# A nanobody against the copper chaperone CopZ

We begin with a 120-residue nanobody, modelled against a strand of CopZ from Prosthecobacter.

Target sequence: MKYLLLSTLWLAGPCLAAEPSFVYQGEVAGLFCSACSAHVKSSLMTIKGVKEVKIKMAPEGQLPKLTLIATTDQLTREDAVRALGDKAKSFDVRTLNLVSPTKMPPVRP

Starting nanobody: QVQLQESGGGLVQAGGSLRLSCAASGSSISNYTMDWDRQAPGKQRELVATIFSVGVTIYADSVKGRFTISRDNAKNTVYLQMNSLKPEDTAVYYCNASRRRGYPDPGEYWGQGTQVTVSS

The predicted pose of the binder on its target:
Amino acid sequence: MKYLLLSTLWLAGPCLAAEPSFVYQGEVAGLFCSACSAHVKSSLMTIKGVKEVKIKMAPEGQLPKLTLIATTDQLTREDAVRALGDKAKSFDVRTLNLVSPTKMPPVRP
Amino acid sequence: QVQLQESGGGLVQAGGSLRLSCAASGSSISNYTMDWDRQAPGKQRELVATIFSVGVTIYADSVKGRFTISRDNAKNTVYLQMNSLKPEDTAVYYCNASRRRGYPDPGEYWGQGTQVTVSS
Repeated sequence: MKYLLLSTLWLAGPCLAAEPSFVYQGEVAGLFCSACSAHVKSSLMTIKGVKEVKIKMAPEGQLPKLTLIATTDQLTREDAVRALGDKAKSFDVRTLNLVSPTKMPPVRP
Repeated sequence: QVQLQESGGGLVQAGGSLRLSCAASGSSISNYTMDWDRQAPGKQRELVATIFSVGVTIYADSVKGRFTISRDNAKNTVYLQMNSLKPEDTAVYYCNASRRRGYPDPGEYWGQGTQVTVSS
């Protein structure tokens, strides 16, 4: 018969139009080892819209740097604190600011 | 499990350029955040550049404008183009891969390093 469904609906292949990526940077106090940073990274990954988290230990005299890539420009430091839950007693997200990625070099094909 | 092999280091005069490569095997790097770190004698290892799986890049202030990190997922390789080299860039350069998620695997993999020496 006749129900060709159609499906046509989406000729899309993988419909993976790139979602916007928003970059946040901040500082985290209380981190003294890489295993600790994995716990913080895992907790922050539970925030809705967060795609990637990187924590890098900083040179002497500076706080470790947090970089967070998300699908929303609405994240706040308080969202990070809530995601940490009880870990916020030990690992303090001191700042979390939206950053424009204007200095990135163009990706060469 | 990912294995990383750096290449492209060597001796170069100040003002010169080098391009480092980090070839990965064992798994695709498309889901990994990739770093270049360096360690000079007597100093702590420091981050030089990061490229995220989504293509966002971040650089240490000391190399901004001179170094460029890039990735070619089809070749499973990450590059560091280093221009306008200075003697203080002398270090062993390490490639690092980490999963974009933190669990279940802490998932940091390191290469053995490649020496870069910049003479005046």

Every structure and binding outcome here is a computer prediction, with nothing measured in an assay. Numbering runs sequentially along each chain, without antibody conventions, and all substitutions are in the nanobody.

The nanobody's Thr33, Ser53 and Val54 hydrogen-bond to target Glu52. Its Asp35 and Asp37 form salt bridges with target Lys56, and Asp35 also pairs with target Lys54. In CDR2, Phe52 lies against target Glu52, Lys54, Thr67 and Ile69, while CDR3 reaches Lys41 on a target helix. This design is our first lead.

## Ser53 to His

This variant is predicted to keep roughly the affinity of the current lead. Histidine preserves the backbone hydrogen bond to target Glu52 and replaces serine's side-chain bond with simple contact, apparently an even trade. We keep serine.

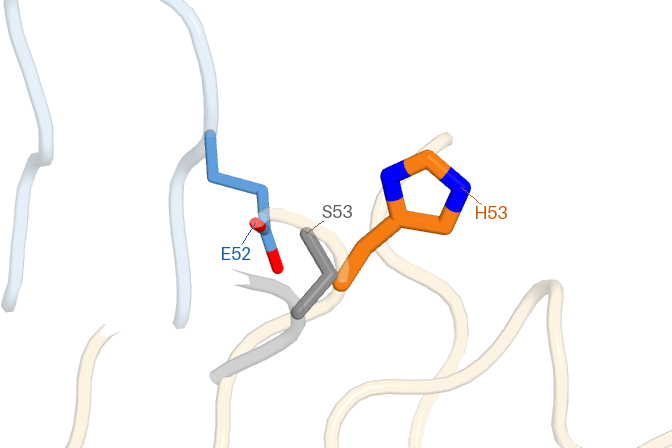
Ser53 to His beside target Glu52, with the old side chain gray, the new one orange and target residues blue. These views use one predicted model apiece and draw its polar contacts as dashes; some don't hold up in repeat predictions, and the text doesn't count them.

## Tyr59 to Phe, Ser98 to Arg, Gly102 to Ser

If tested, this variant is expected to fall far behind the current lead. It has no reliable placement on the target. Ser98 was hydrogen-bonded to target Lys54, whereas Gly102 only grazed the helix and Tyr59 made no lasting contact. Arginine beside lysine is suspect, but we cannot separate the substitutions here.

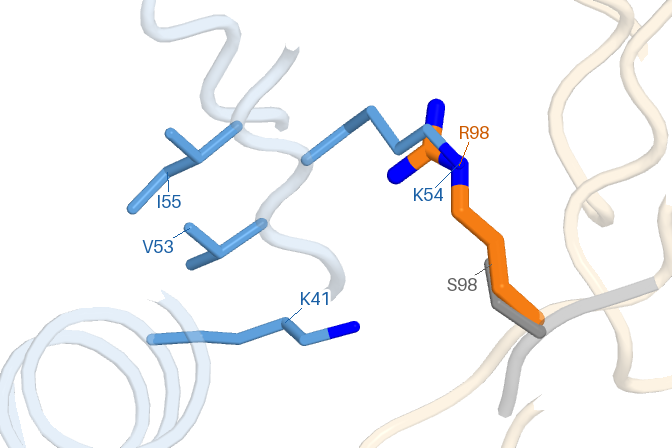
Ser98 to Arg, overlaid on the lead's pose, with target Lys41, Val53, Lys54 and Ile55.

## Phe52 to Leu, Ser98 to Gly, Arg101 to Gln

Against the current lead, predicted binding is judged far worse. The docking becomes uncertain. Leucine removes the broad ring of Phe52 and glycine the hydroxyl that bonds to target Lys54, and either could matter. Arg101 had only brushed the target.

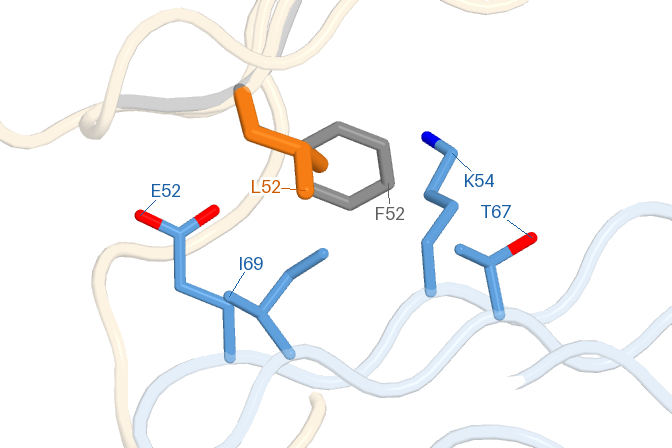
Phe52 to Leu, overlaid on the lead's pose, with target Glu52, Lys54, Thr67 and Ile69.

## Thr33 to Ile

The computed verdict is an improved binder. This CDR1 position gives up its hydrogen bond to target Glu52 and rests against target Lys54 instead. Lysine has a long hydrocarbon stem, which plausibly suits a nonpolar neighbour. Ile33 joins the lead.

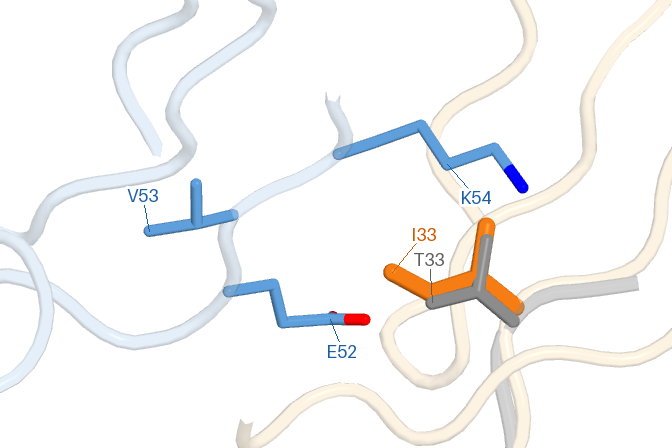
Thr33 to Ile with target Glu52, Val53 and Lys54.

## Phe52 to Pro, Ser53 to His, Tyr103 to Arg

Together, these sharply reduce predicted binding. No dependable pose emerges. His53 was tolerated earlier and Tyr103 hardly met the target, so suspicion falls on proline, which removes the ring's contacts and constrains the CDR2 backbone.

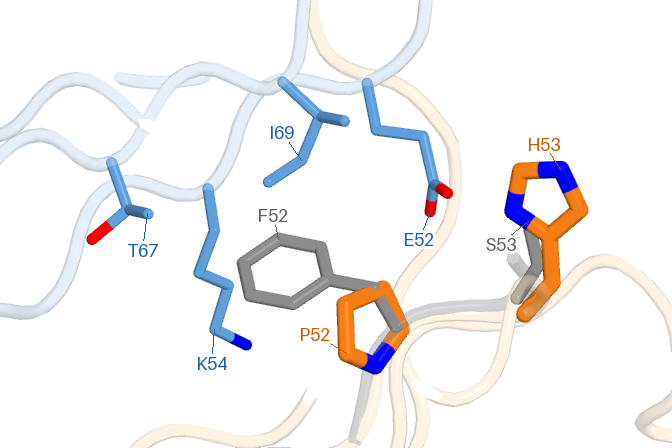
Phe52 to Pro and Ser53 to His, overlaid on the lead's pose, with target Glu52, Lys54, Thr67 and Ile69.

## Phe52 to Tyr, Ser53 to Gly, Ile58 to Leu

This variant is predicted to lose much of its affinity. Its position on the target is unresolved. Glycine removes a side-chain bond to target Glu52 and may loosen the loop just as the neighbouring ring gains a hydroxyl. Ile58 had only skimmed target Val23 and Gln25.

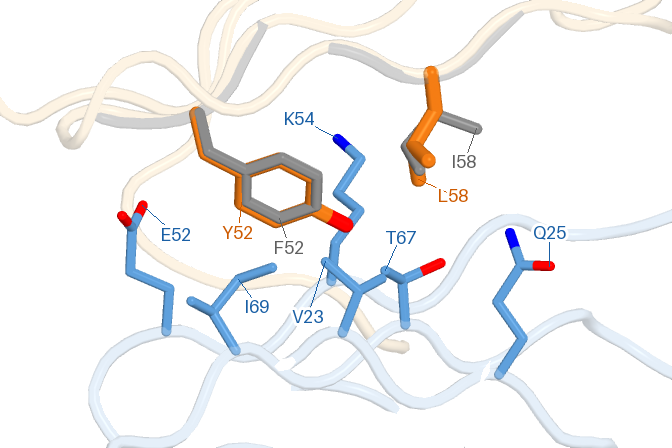
Phe52 to Tyr and Ile58 to Leu, overlaid on the lead's pose, with target Val23, Gln25, Glu52, Lys54, Thr67 and Ile69.

## Ile58 to Tyr, Asn96 to Ala, Gly102 to Asn

We would expect this combination to finish far behind the current lead. It finds no trustworthy pose. Alanine cannot make Asn96's hydrogen bond to target Lys54, and Gly102, whose backbone bonds to target Ser42, gains a side chain. The bulkier Tyr58 could also contribute.

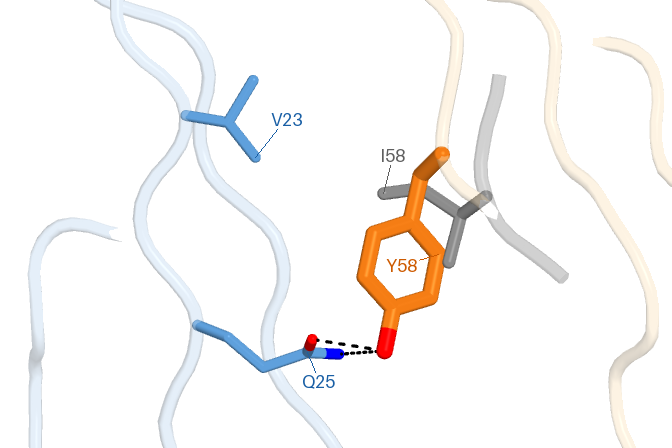
Ile58 to Tyr with target Val23 and Gln25.

## Phe52 to Tyr

With tyrosine alone, modelled binding is judged worse. The ring keeps the same target neighbours, and the nanobody's Val56 even gains contact with target Thr102, so the contacts don't explain the loss. Perhaps the hydroxyl is partly buried without a good partner.

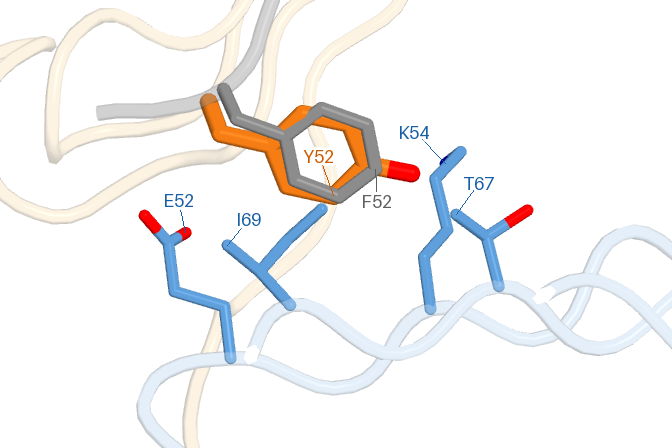
Phe52 to Tyr with target Glu52, Lys54, Thr67 and Ile69.

## Phe52 to Leu, Val54 to Ile, Ile58 to Lys

Here the predicted verdict is a severely impaired binder. The complex cannot be placed with confidence. Besides losing the ring, CDR2 gains bulk against target Glu52 and a charge near target Val23. Any of these might be responsible.

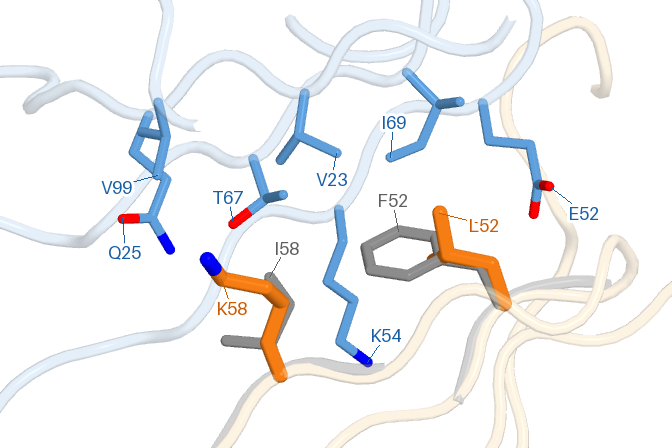
Phe52 to Leu and Ile58 to Lys, overlaid on the lead's pose, with target residues including Val23, Gln25, Glu52 and Ile69.

## Phe52 to Val, Ile58 to Val, Gly102 to Leu

The effect on computed binding is a steep reduction. Again the pose is uncertain. The valines shrink CDR2's nonpolar surface, while leucine may crowd the backbone contact with target Ser42.

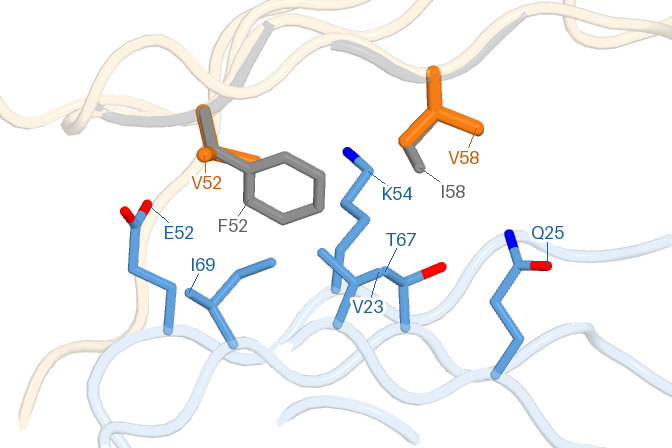
Phe52 to Val and Ile58 to Val, overlaid on the lead's pose, with target Val23, Gln25, Glu52, Lys54, Thr67 and Ile69.

## Glu108 to Asp

The shorter acid is predicted to leave affinity about the same. Either side chain only grazes target Lys54, so length seems to matter little in this pose. The nanobody's Ile58 picks up contact with target Thr67, but the lead stands.

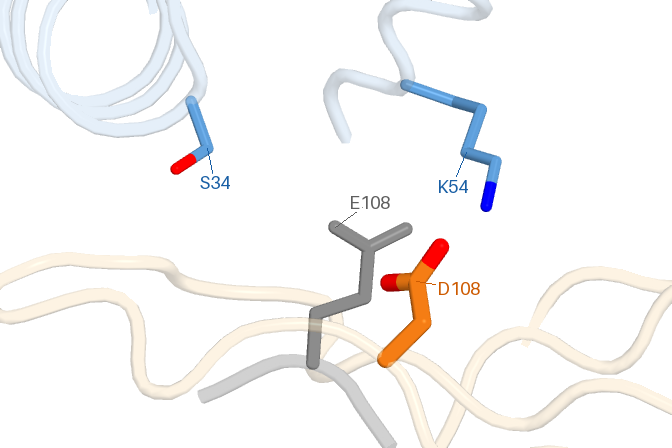
Glu108 to Asp with target Ser34 and Lys54.

## Ser98 to Arg

Tested by itself, arginine is expected to trail the current lead badly. This substitution is enough to leave the docking unresolved. A small hydrogen-bond partner for target Lys54 becomes a long, positive side chain, so crowding and repulsion are both likely.

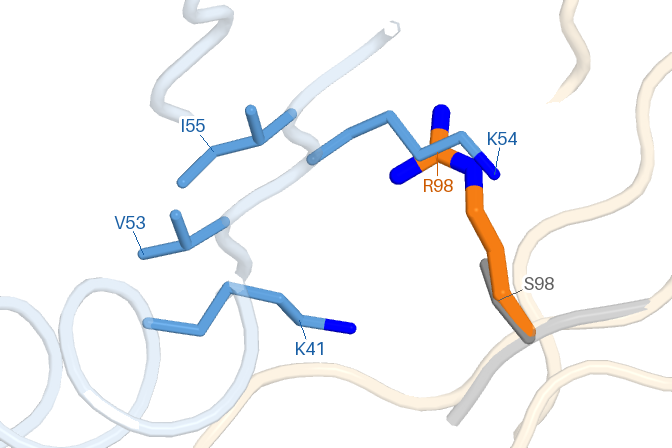
Ser98 to Arg, overlaid on the lead's pose, with target Lys41, Val53, Lys54 and Ile55.

## Val56 to Ile, Ser98 to Ala, Arg100 to Ala

Compared with the current lead, this variant's predicted binding is better. Ile56 still meets target Ile69, Ala100 still meets target Glu52, and Ala98 touches target Lys54 without a hydrogen bond.

The pose also shifts. Target Lys54 gains a backbone hydrogen bond with Ile33 and close contact with Asp35, and framework Gln44 bonds to target Gln62. Phe52 leaves target Lys54, and Val54 loses its packing against target Glu52. Smaller CDR3 side chains may permit this reseating. We carry all three substitutions forward.

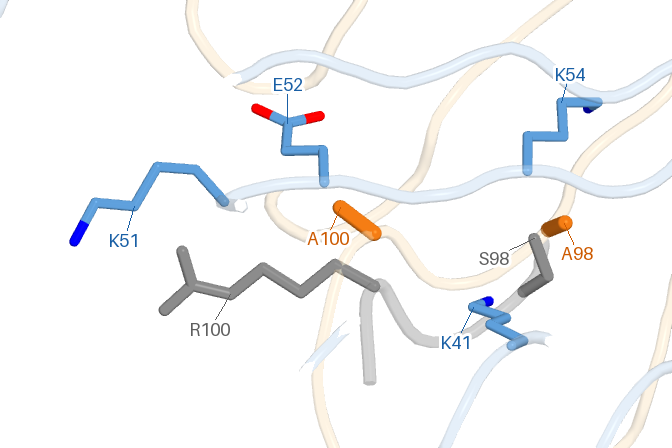
Arg100 to Ala and Ser98 to Ala with target Lys41, Lys51, Glu52 and Lys54.

## Ala100 to Arg

Restoring arginine gives a greatly impaired binder in the prediction. It still touches target Glu52, but the pose shifts, the contacts just gained disappear and the older ones return. This isolates position 100: alanine matters in this design, probably because its small size allows the new seating.

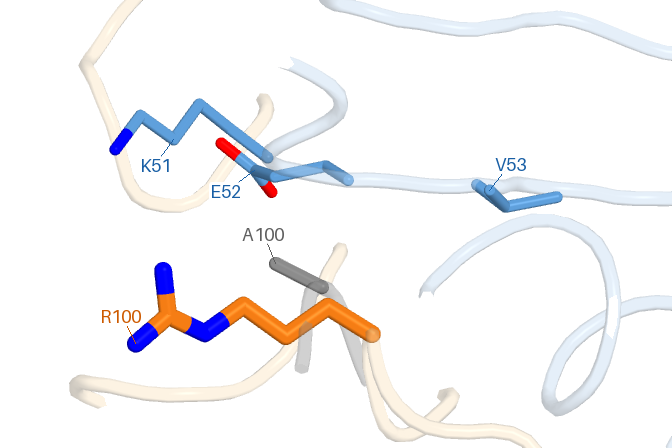
Ala100 to Arg with target Lys51, Glu52 and Val53.

## Phe52 to Leu, Ser53 to Val, Gly55 to Asp

These substitutions cut modelled binding drastically. No convincing pose remains. Phe52 had been spanning target Val23, Glu52, Thr67, Leu68 and Ile69, which leucine may cover poorly. Valine also forfeits serine's side-chain bond to target Glu52, and Asp55 adds charge at the interface's edge.

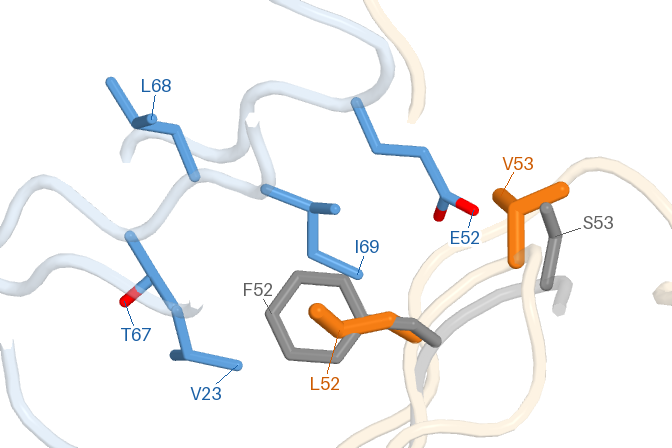
Phe52 to Leu and Ser53 to Val, overlaid on the lead's pose, with target Val23, Glu52, Thr67, Leu68 and Ile69.

## Glu108 to Asp

On the current lead, this substitution is predicted to gain affinity. Glu108 already touches target Lys56 and bonds to the backbone of target Met57. Aspartate keeps both, nestles against that methionine and adds backbone and side-chain hydrogen bonds to target Ser34.

Elsewhere, Ile33 gains contact with target Val53, Asp35 loses its salt bridge to target Lys54, and Arg45 replaces Gln44 in bonding to target Gln62. The shifted pose seems to offer a site that fits the shorter acid, so we adopt Asp108.

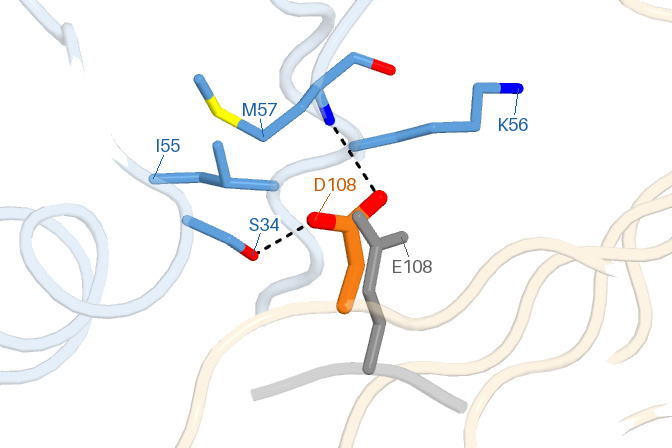
Glu108 to Asp with target Ser34, Ile55, Lys56 and Met57.

## Gly107 to Ile

If tested, this variant is expected to land well behind the current lead, by a large margin. Glycine brushes target Ser34, Ala35 and Ser37, whereas isoleucine makes no persistent contact. Ile33 loses its contact with target Val53 and its bond to target Lys54, although Asp35 regains its salt bridge. CDR3 may need glycine's flexibility here.

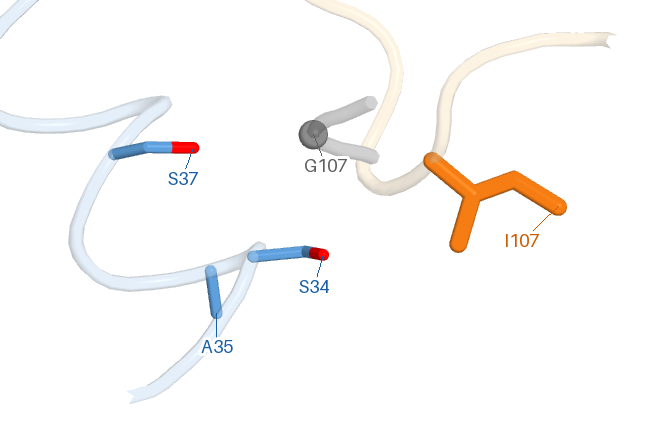
Gly107 to Ile with target Ser34, Ala35 and Ser37.

## What CopZ wants from a binder

The best design carries Ile33, Ile56, Ala98, Ala100 and Asp108. Its modelled interface is confident, and its predicted binding is far better than at the start.

Final nanobody: QVQLQESGGGLVQAGGSLRLSCAASGSSISNYIMDWDRQAPGKQRELVATIFSVGITIYADSVKGRFTISRDNAKNTVYLQMNSLKPEDTAVYYCNAARARGYPDPGDYWGQGTQVTVSS

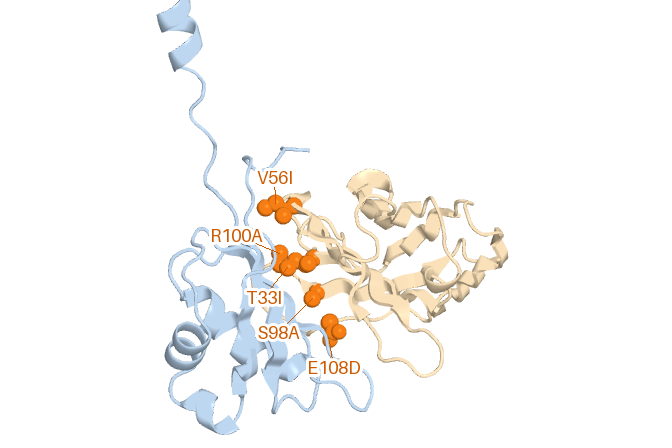
The final complex, with the target pale blue, the nanobody pale orange and side chains that differ from the start as orange spheres.

The predictions favor a binder that follows the target strand from Glu52 to Lys56. Nonpolar Ile33 covers that strand, Ser53 and the Val54 backbone hydrogen-bond to target Glu52, and Asn96 bonds to target Lys54. Acids meet the target's lysines: Asp35 and Asp37 at Lys56, and Asp105 at Lys41.

They also favor phenylalanine at nanobody position 52, beside target Val23 and Ile69. Every variant replacing it fares worse, though only tyrosine is tried alone. In CDR3, they prefer small side chains at 98 and 100, glycine at 107 and, in the final pose, a short acid at 108 beside target Ser34 and Met57. What to avoid is arginine at 98 or 100, and branched bulk at 107.